User: The target is a bacterial cupin type-2 domain-containing protein, or possibly one domain of it.

Target sequence: MTHEQNSSRFAGETTAAMNTAELEKQLHNEGFRHTYVWEDGPDRRYSDHTHPVETGHIILEGEMTLTMGGRSTTYRAGERCDGPAGAVHAACMGSAGCRYLIGEK

The starting minibinder, 93 residues long: GLRIEVKAVLFEYEGKLYAKIQVAILDDDNKPIPGSEHHITVKNPTVKKAQKEVVKILKENGHSKKVQKGAKELAKEVMKELLEEQKKKEVLQ

In silico complex, binder last:
Amino acid sequence: MTHEQNSSRFAGETTAAMNTAELEKQLHNEGFRHTYVWEDGPDRRYSDHTHPVETGHIILEGEMTLTMGGRSTTYRAGERCDGPAGAVHAACMGSAGCRYLIGEK
Amino acid sequence: GLRIEVKAVLFEYEGKLYAKIQVAILDDDNKPIPGSEHHITVKNPTVKKAQKEVVKILKENGHSKKVQKGAKELAKEVMKELLEEQKKKEVLQ
Repeated sequence: MTHEQNSSRFAGETTAAMNTAELEKQLHNEGFRHTYVWEDGPDRRYSDHTHPVETGHIILEGEMTLTMGGRSTTYRAGERCDGPAGAVHAACMGSAGCRYLIGEK
Repeated sequence: GLRIEVKAVLFEYEGKLYAKIQVAILDDDNKPIPGSEHHITVKNPTVKKAQKEVVKILKENGHSKKVQKGAKELAKEVMKELLEEQKKKEVLQ
């Protein structure tokens, strides 16, 4: 089990320094209901799929490459990527894995 | 070879406890076999509820009894650990 504790590094740095509790509050203020930290190991792949609700992802550690609409973008700590409800997308986690905060609307 | 993955986290929403559970069968490239990846949300989770939901989704998607049994055991292990950790946190608070 890889439950991560909150980070106390926040404000005055990059968005990567924000703690998880502050980021969860931000997502809830944006209308995301369920929020939780998820972690995947090196090179974990997710084939093309959809979600019934909009999802938000804030990268905490490592990298995630998201492929959607024929475009692939790699996101690193402090960066955010969102998936519209019903949008077909795939993902691949970096060689060091990826830990990220998920929000579901 | 193929391997079964069962992962879960606990989270709270509106004062209630939930489990988000992910089940998949992965190949050697850490890619899920088509139709084998599922996400389950269980409100007020217990080990038995989580096991039932994991077995149900795998059975509905045509996976063998051996896979169903293996995933059931993994769900038990993951959920026991998470729920025991949750209880310890509540006591220490």

Where does it sit?

Model: It lies across the target's strand residues Arg33 to Asp40 and Asp43 to Tyr46, with Glu104 and nearby loops. All structures and outcomes here are computed rather than measured, with binding changes reflecting how a structure prediction model rates each interface.

User: If you tried Tyr13Asp in the binder, what would you anticipate?

Model: A decline in predicted binding. Tyr13, on the binder's first strand, rests against target Arg33 and His34. Aspartate forms a salt bridge with Arg33 and a hydrogen bond with His34, and in the shifted pose binder Glu14 also pairs with Arg33. These gains apparently cannot replace the ring.

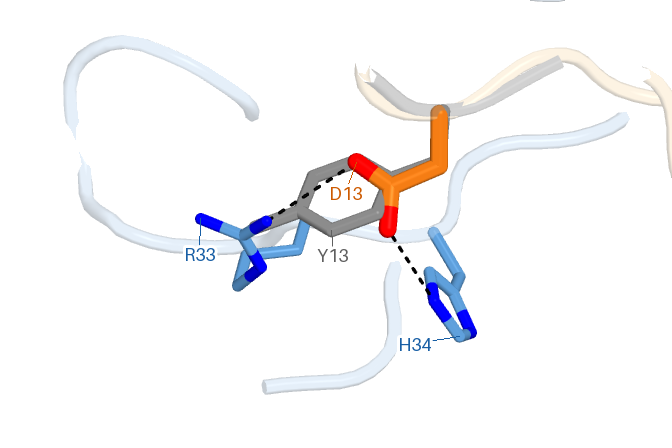
Tyr13Asp beside target Arg33 and His34, with the old side chain gray, the new one orange and target residues blue. In every panel, a dashed line is a polar contact in that particular model; the text follows the consensus of the predictions, so the two can differ.

User: Does Lys7Ile with Val9Ile strengthen binding?

Model: No, predicted binding gets much weaker. On the first strand, binder Lys7 touches target Trp38, bonds to the Glu39 backbone and pairs with Asp40, while Val9 nestles against target Tyr36 and Trp38. The mutant has no reliable placement, and either lost charge or added bulk could be responsible.

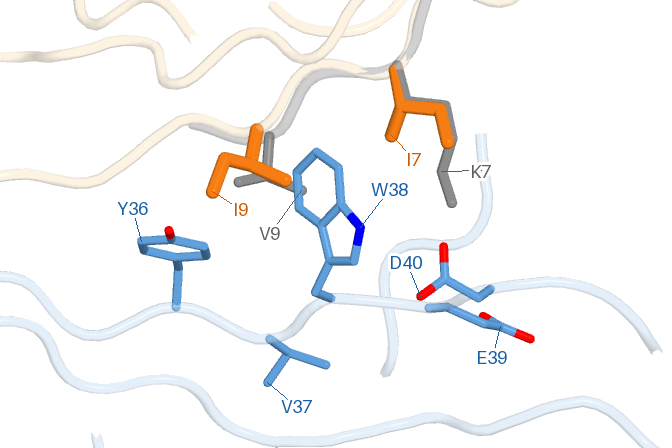
Lys7Ile and Val9Ile overlaid on the earlier pose, along target Tyr36 to Asp40.

User: What is the expected outcome of Val9Met alone?

Model: Probably greatly diminished binding. The model cannot settle on a pose. Valine is compact and suits a strand, so the longer methionine may not fit against target Tyr36 and Trp38.

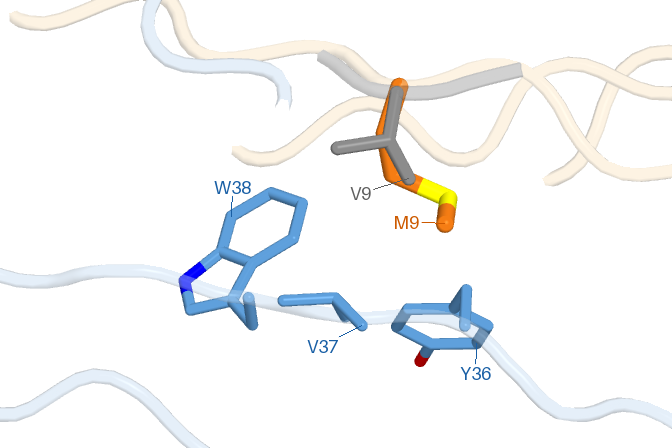
Val9Met overlaid on the earlier pose, by target Tyr36, Val37 and Trp38.

User: Is Val9Tyr with Gln22Tyr a downgrade from the baseline?

Model: Yes, a large predicted downgrade, with no dependable pose. Gln22, on the binder's second strand, normally touches target Trp38 and hydrogen-bonds to Tyr46. The new rings may crowd an already aromatic surface, though their effects cannot be separated.

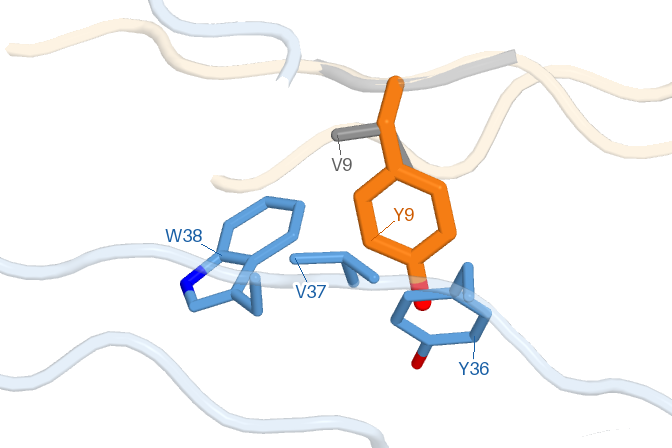
Val9Tyr overlaid on the earlier pose, by target Tyr36, Val37 and Trp38.

User: What would you anticipate from Glu81Asp?

Model: Essentially no predicted change. This position on the binder's second helix keeps its charge, and neither residue makes lasting contact with the target.

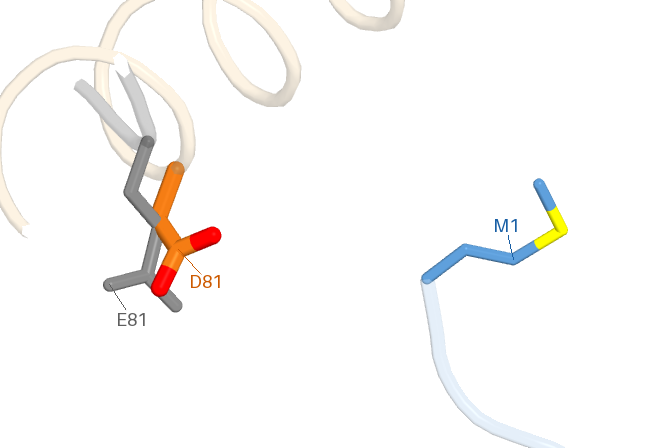
Glu81Asp, shown with target Met1.

User: Does Glu37Leu strengthen binding?

Model: Yes, modelled binding strengthens, and this mutant becomes the baseline. The binder's loop glutamate pairs with target Arg44 and touches Tyr46, whereas leucine keeps only the Tyr46 contact. The pose shifts, letting binder Asn30 hydrogen-bond to Arg44 but bringing binder Lys7 near that like charge. A nonpolar neighbor may suit the tyrosine ring better.

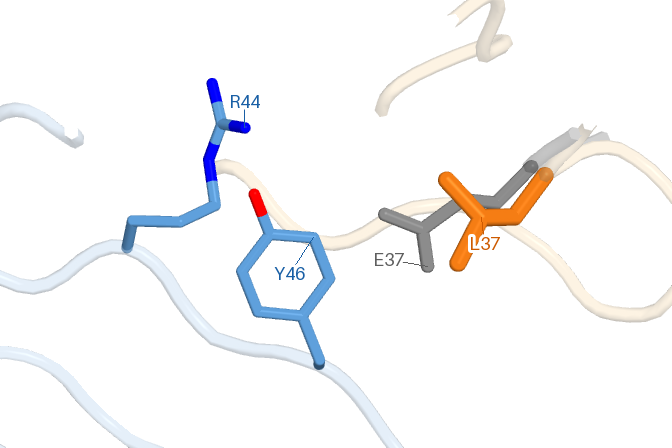
Glu37Leu beside target Arg44 and Tyr46.

User: What is the expected outcome of Lys7Trp?

Model: Probably much weaker binding, with the binder's placement uncertain. Tryptophan lacks the charged tip that lysine offers target Asp40 and the Glu39 backbone, and it may be too bulky beside Trp38.

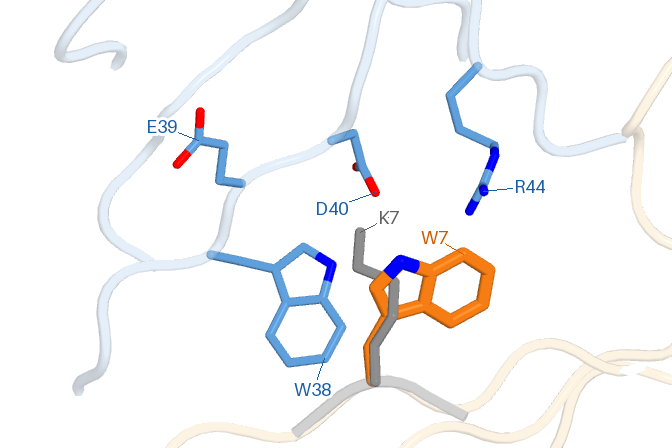
Lys7Trp overlaid on the earlier pose, by target Trp38, Glu39, Asp40 and Arg44.

User: Should Tyr13Gln be considered a downgrade?

Model: Yes, a large one in the prediction. Tyrosine hydrogen-bonds to target Arg33 and lies against both it and His34. Glutamine touches Arg33 and bonds to its backbone but leaves His34, as does binder Tyr18. Again, the broad ring seems to matter.

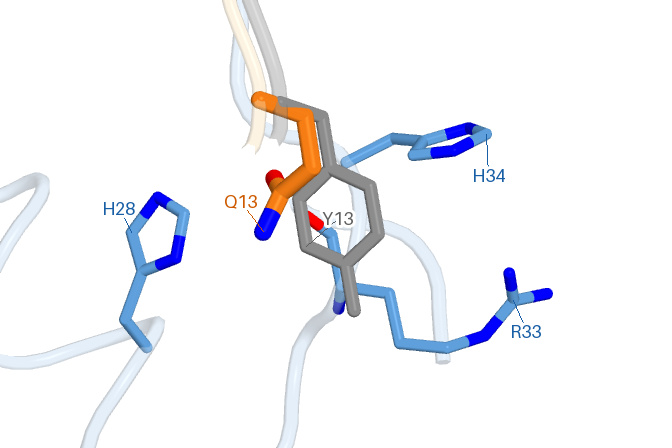
Tyr13Gln with target His28, Arg33 and His34.

User: If you tried Lys7Ala, what would you anticipate?

Model: A decline in computed binding. Alanine still touches target Trp38 but loses the links to Glu39 and Asp40. The pose shifts, and binder Asn30 loses a hydrogen bond to target Arg44. Since a small replacement also costs something, lysine's polar contacts probably contribute.

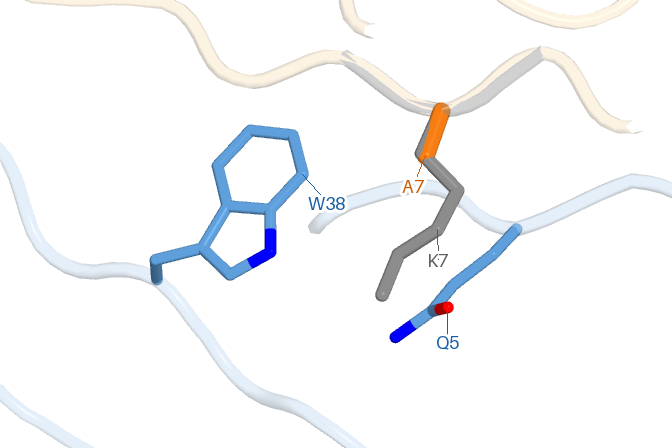
Lys7Ala near target Gln5 and Trp38, with the old binder overlaid on the new pose.

User: Does Phe11Asn strengthen binding?

Model: No, predicted binding gets far weaker. Phe11, on the binder's first strand, lies against target His34 and Tyr36. Asparagine offers only a hydrogen bond to His34, probably a poor exchange for aromatic packing. Target Arg44 also trades its hydrogen bonds with binder Asn30 for bonding to Gln22.

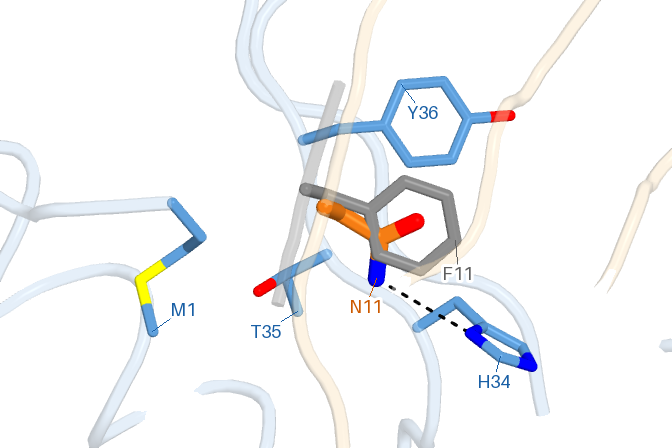
Phe11Asn with target His34, Thr35 and Tyr36.

User: What is expected from Tyr13Glu with Asn30Glu?

Model: Probably sharply diminished binding. Binder Glu13 pairs with target Arg33 and hydrogen-bonds to His34, but the ring is gone. In the binder's loop, Glu30 only grazes target Arg44, where asparagine makes hydrogen bonds. Either mutation could account for the drop.

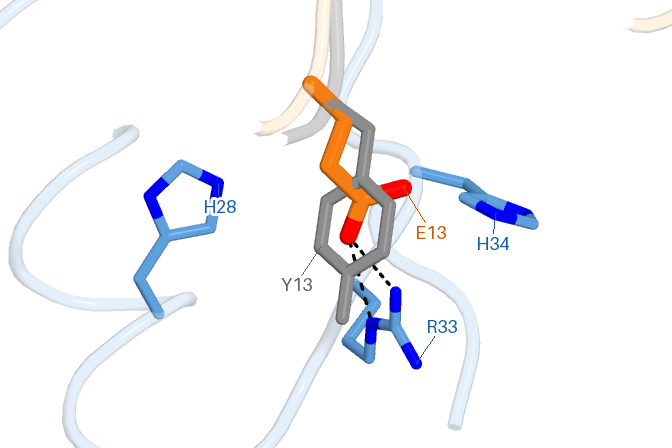
Tyr13Glu with target His28, Arg33 and His34.

User: Is Leu26Arg a downgrade from the baseline?

Model: Yes, a severe predicted downgrade, with no trustworthy pose. Leu26, on the binder's second strand, only brushes target Arg44. Arginine would put a positive charge near Arg44 and Arg45, so repulsion is plausible.

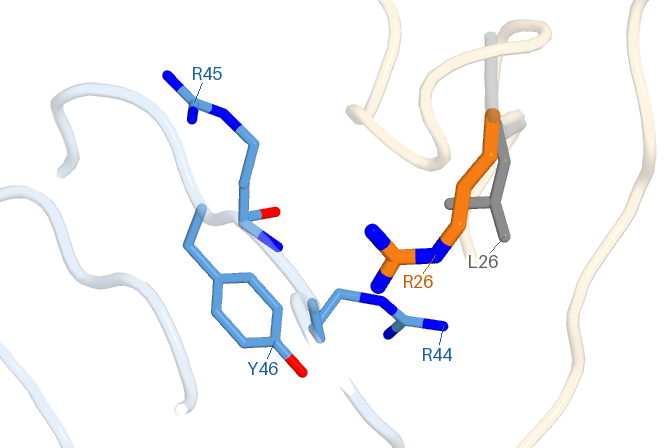
Leu26Arg overlaid on the earlier pose, by target Arg44, Arg45 and Tyr46.

User: What would you anticipate from Phe11Trp?

Model: A steep decline in modelled binding. Tryptophan keeps the packing against target His34 and Tyr36 and adds a hydrogen bond to His34. However, the pose shifts and binder Asn30 loses its hydrogen bonds to target Arg44. The larger ring may fit only by unsettling the rest of the interface.

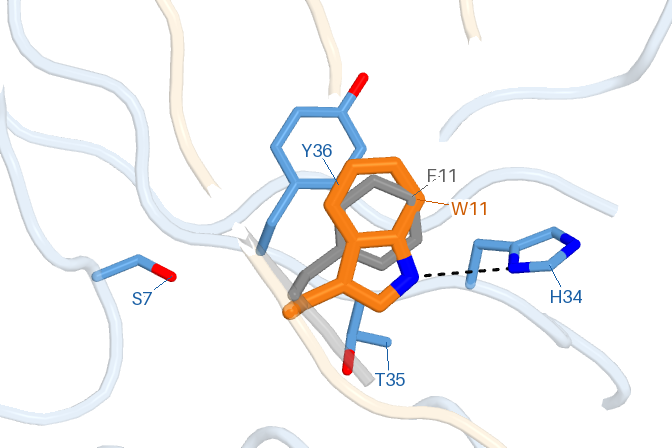
Phe11Trp near target His34, Thr35 and Tyr36, with the old binder overlaid on the new pose.

User: Does Gln22Leu with Lys31Gln strengthen binding?

Model: Yes, predicted binding strengthens, and both join the baseline. Binder Leu22 stays against target Trp38 but gives up the hydrogen bond to Tyr46. In the binder's loop, Lys31 simply touches target Arg45, whereas Gln31 touches Arg44 too and bonds to the Asp43 and Arg45 backbones.

As the pose shifts, binder Pro32 meets Arg44 and binder Asn30 loses a hydrogen bond to it. Nonpolar packing and less positive charge near the arginines could both help, but neither mutation is tested alone.

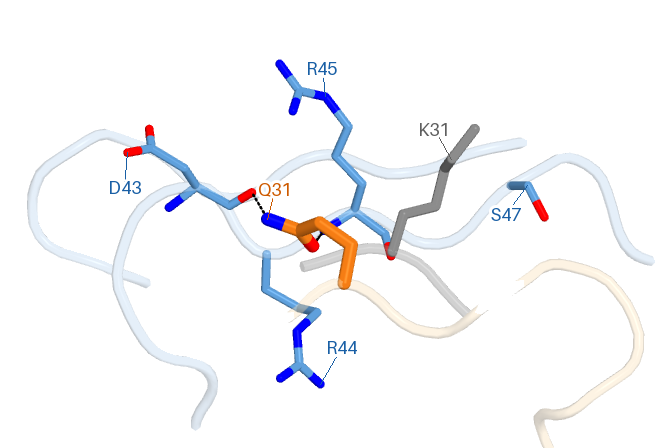
Lys31Gln with target Asp43, Arg44, Arg45 and Ser47.

User: What is the expected outcome of Ala50Val?

Model: Probably unchanged binding, so alanine stays. Neither side chain, on the binder's first helix, steadily contacts the target.

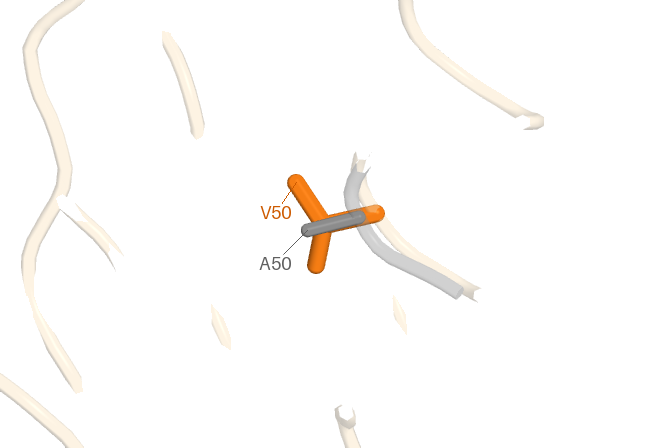
Ala50Val, with no target residue close enough to draw.

User: Should Pro32Asp be considered a downgrade?

Model: No, it is a predicted upgrade and enters the baseline. The binder's loop proline rests on target Arg44 and Tyr46. Aspartate keeps the Tyr46 contact, forms a salt bridge with Arg44 and hydrogen-bonds to Ser47, while its backbone bonds to that of Arg45. Its charge and its backbone NH, which proline lacks, probably suit this strand.

Nearby, binder Leu26, Asp29 and Asn30 gain contacts with target Arg44, Arg45 and Pro42, respectively, and binder Lys7 no longer sits close to Arg44. Hydrogen bonds from Asn30 to Arg44 and from Gln31 to target Asp43 are lost.

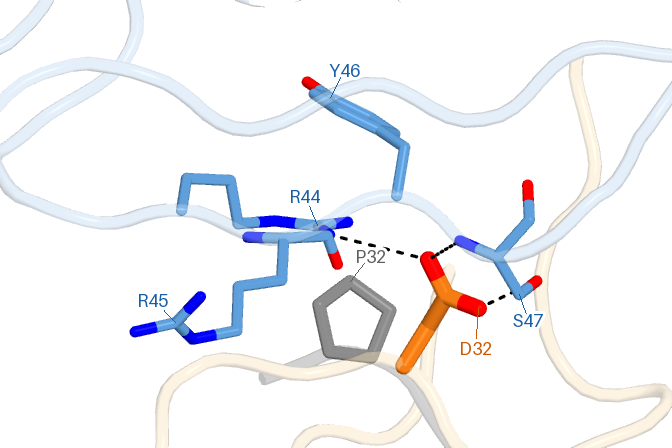
Pro32Asp with target Arg44, Arg45, Tyr46 and Ser47.

User: If you tried Lys20Ser, what would you anticipate?

Model: Essentially no predicted change, so lysine stays. On the binder's second strand, it touches target Tyr36 and pairs with Glu104. Serine loses that salt bridge but still touches Tyr36 and hydrogen-bonds to it, which may compensate.

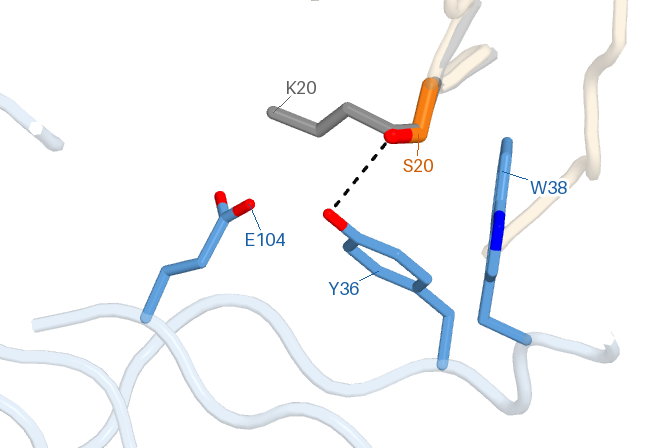
Lys20Ser with target Tyr36, Trp38 and Glu104.

User: Does Tyr13Glu with Asp32Tyr strengthen binding?

Model: No, computed binding gets far weaker. Binder Glu13 pairs with target Arg33 and bonds to the His34 backbone, but lacks the ring. Binder Tyr32 touches target Arg44 and Tyr46 and hydrogen-bonds to Arg44, yet loses aspartate's salt bridge and its bonds to Arg45 and Ser47. The pose shifts, costing binder Leu22 its contact with Tyr46, and Asp29 and Asn30 their bonds to target Arg45 and Pro42, respectively. Both mutations may contribute.

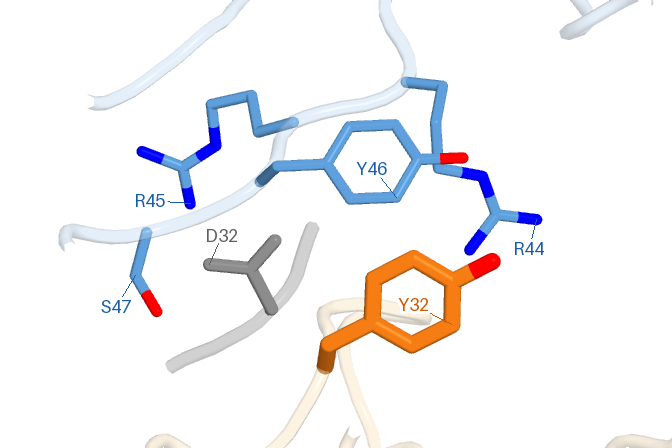
Asp32Tyr with target Arg44, Arg45, Tyr46 and Ser47.

User: Which design comes out best?

Model: The one carrying Gln22Leu, Lys31Gln, Pro32Asp and Glu37Leu. It is predicted to bind far better than the start, with a confidently modelled interface.

Its sequence: GLRIEVKAVLFEYEGKLYAKILVAILDDDNQDIPGSLHHITVKNPTVKKAQKEVVKILKENGHSKKVQKGAKELAKEVMKELLEEQKKKEVLQ

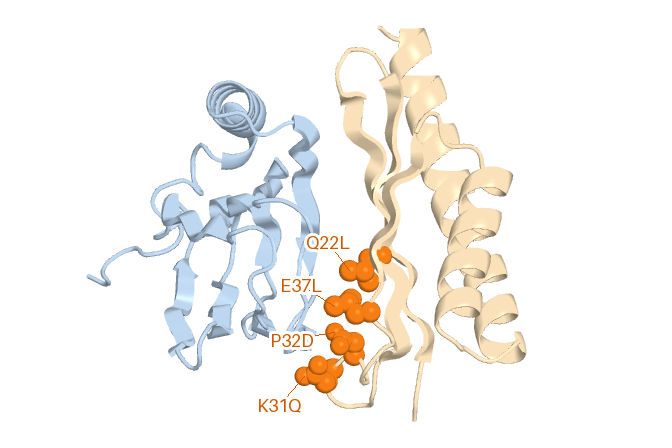
The final complex, with the target pale blue, the binder pale orange and side chains that differ from the start as orange spheres.

User: What does this target want from a binder?

Model: On the binder's first strand, the predictions favor Lys7 reaching target Glu39 and Asp40, compact Val9 against Tyr36 and Trp38, and the rings of Phe11 and Tyr13 over Arg33, His34 and Tyr36. They favor leucine at binder position 37 beside target Tyr46, and aspartate at 32 to engage target Arg44 through Ser47. Binder Leu22 and Gln31 are supported as a pair, while the mutations tried at 20, 50 and 81 matter little.

They argue against extra bulk at 9 or 11, losing the lysine at 7, swapping the rings at 11 or 13 for smaller polar side chains even when new bonds form, and placing a positive charge at 26 beside the target's arginines.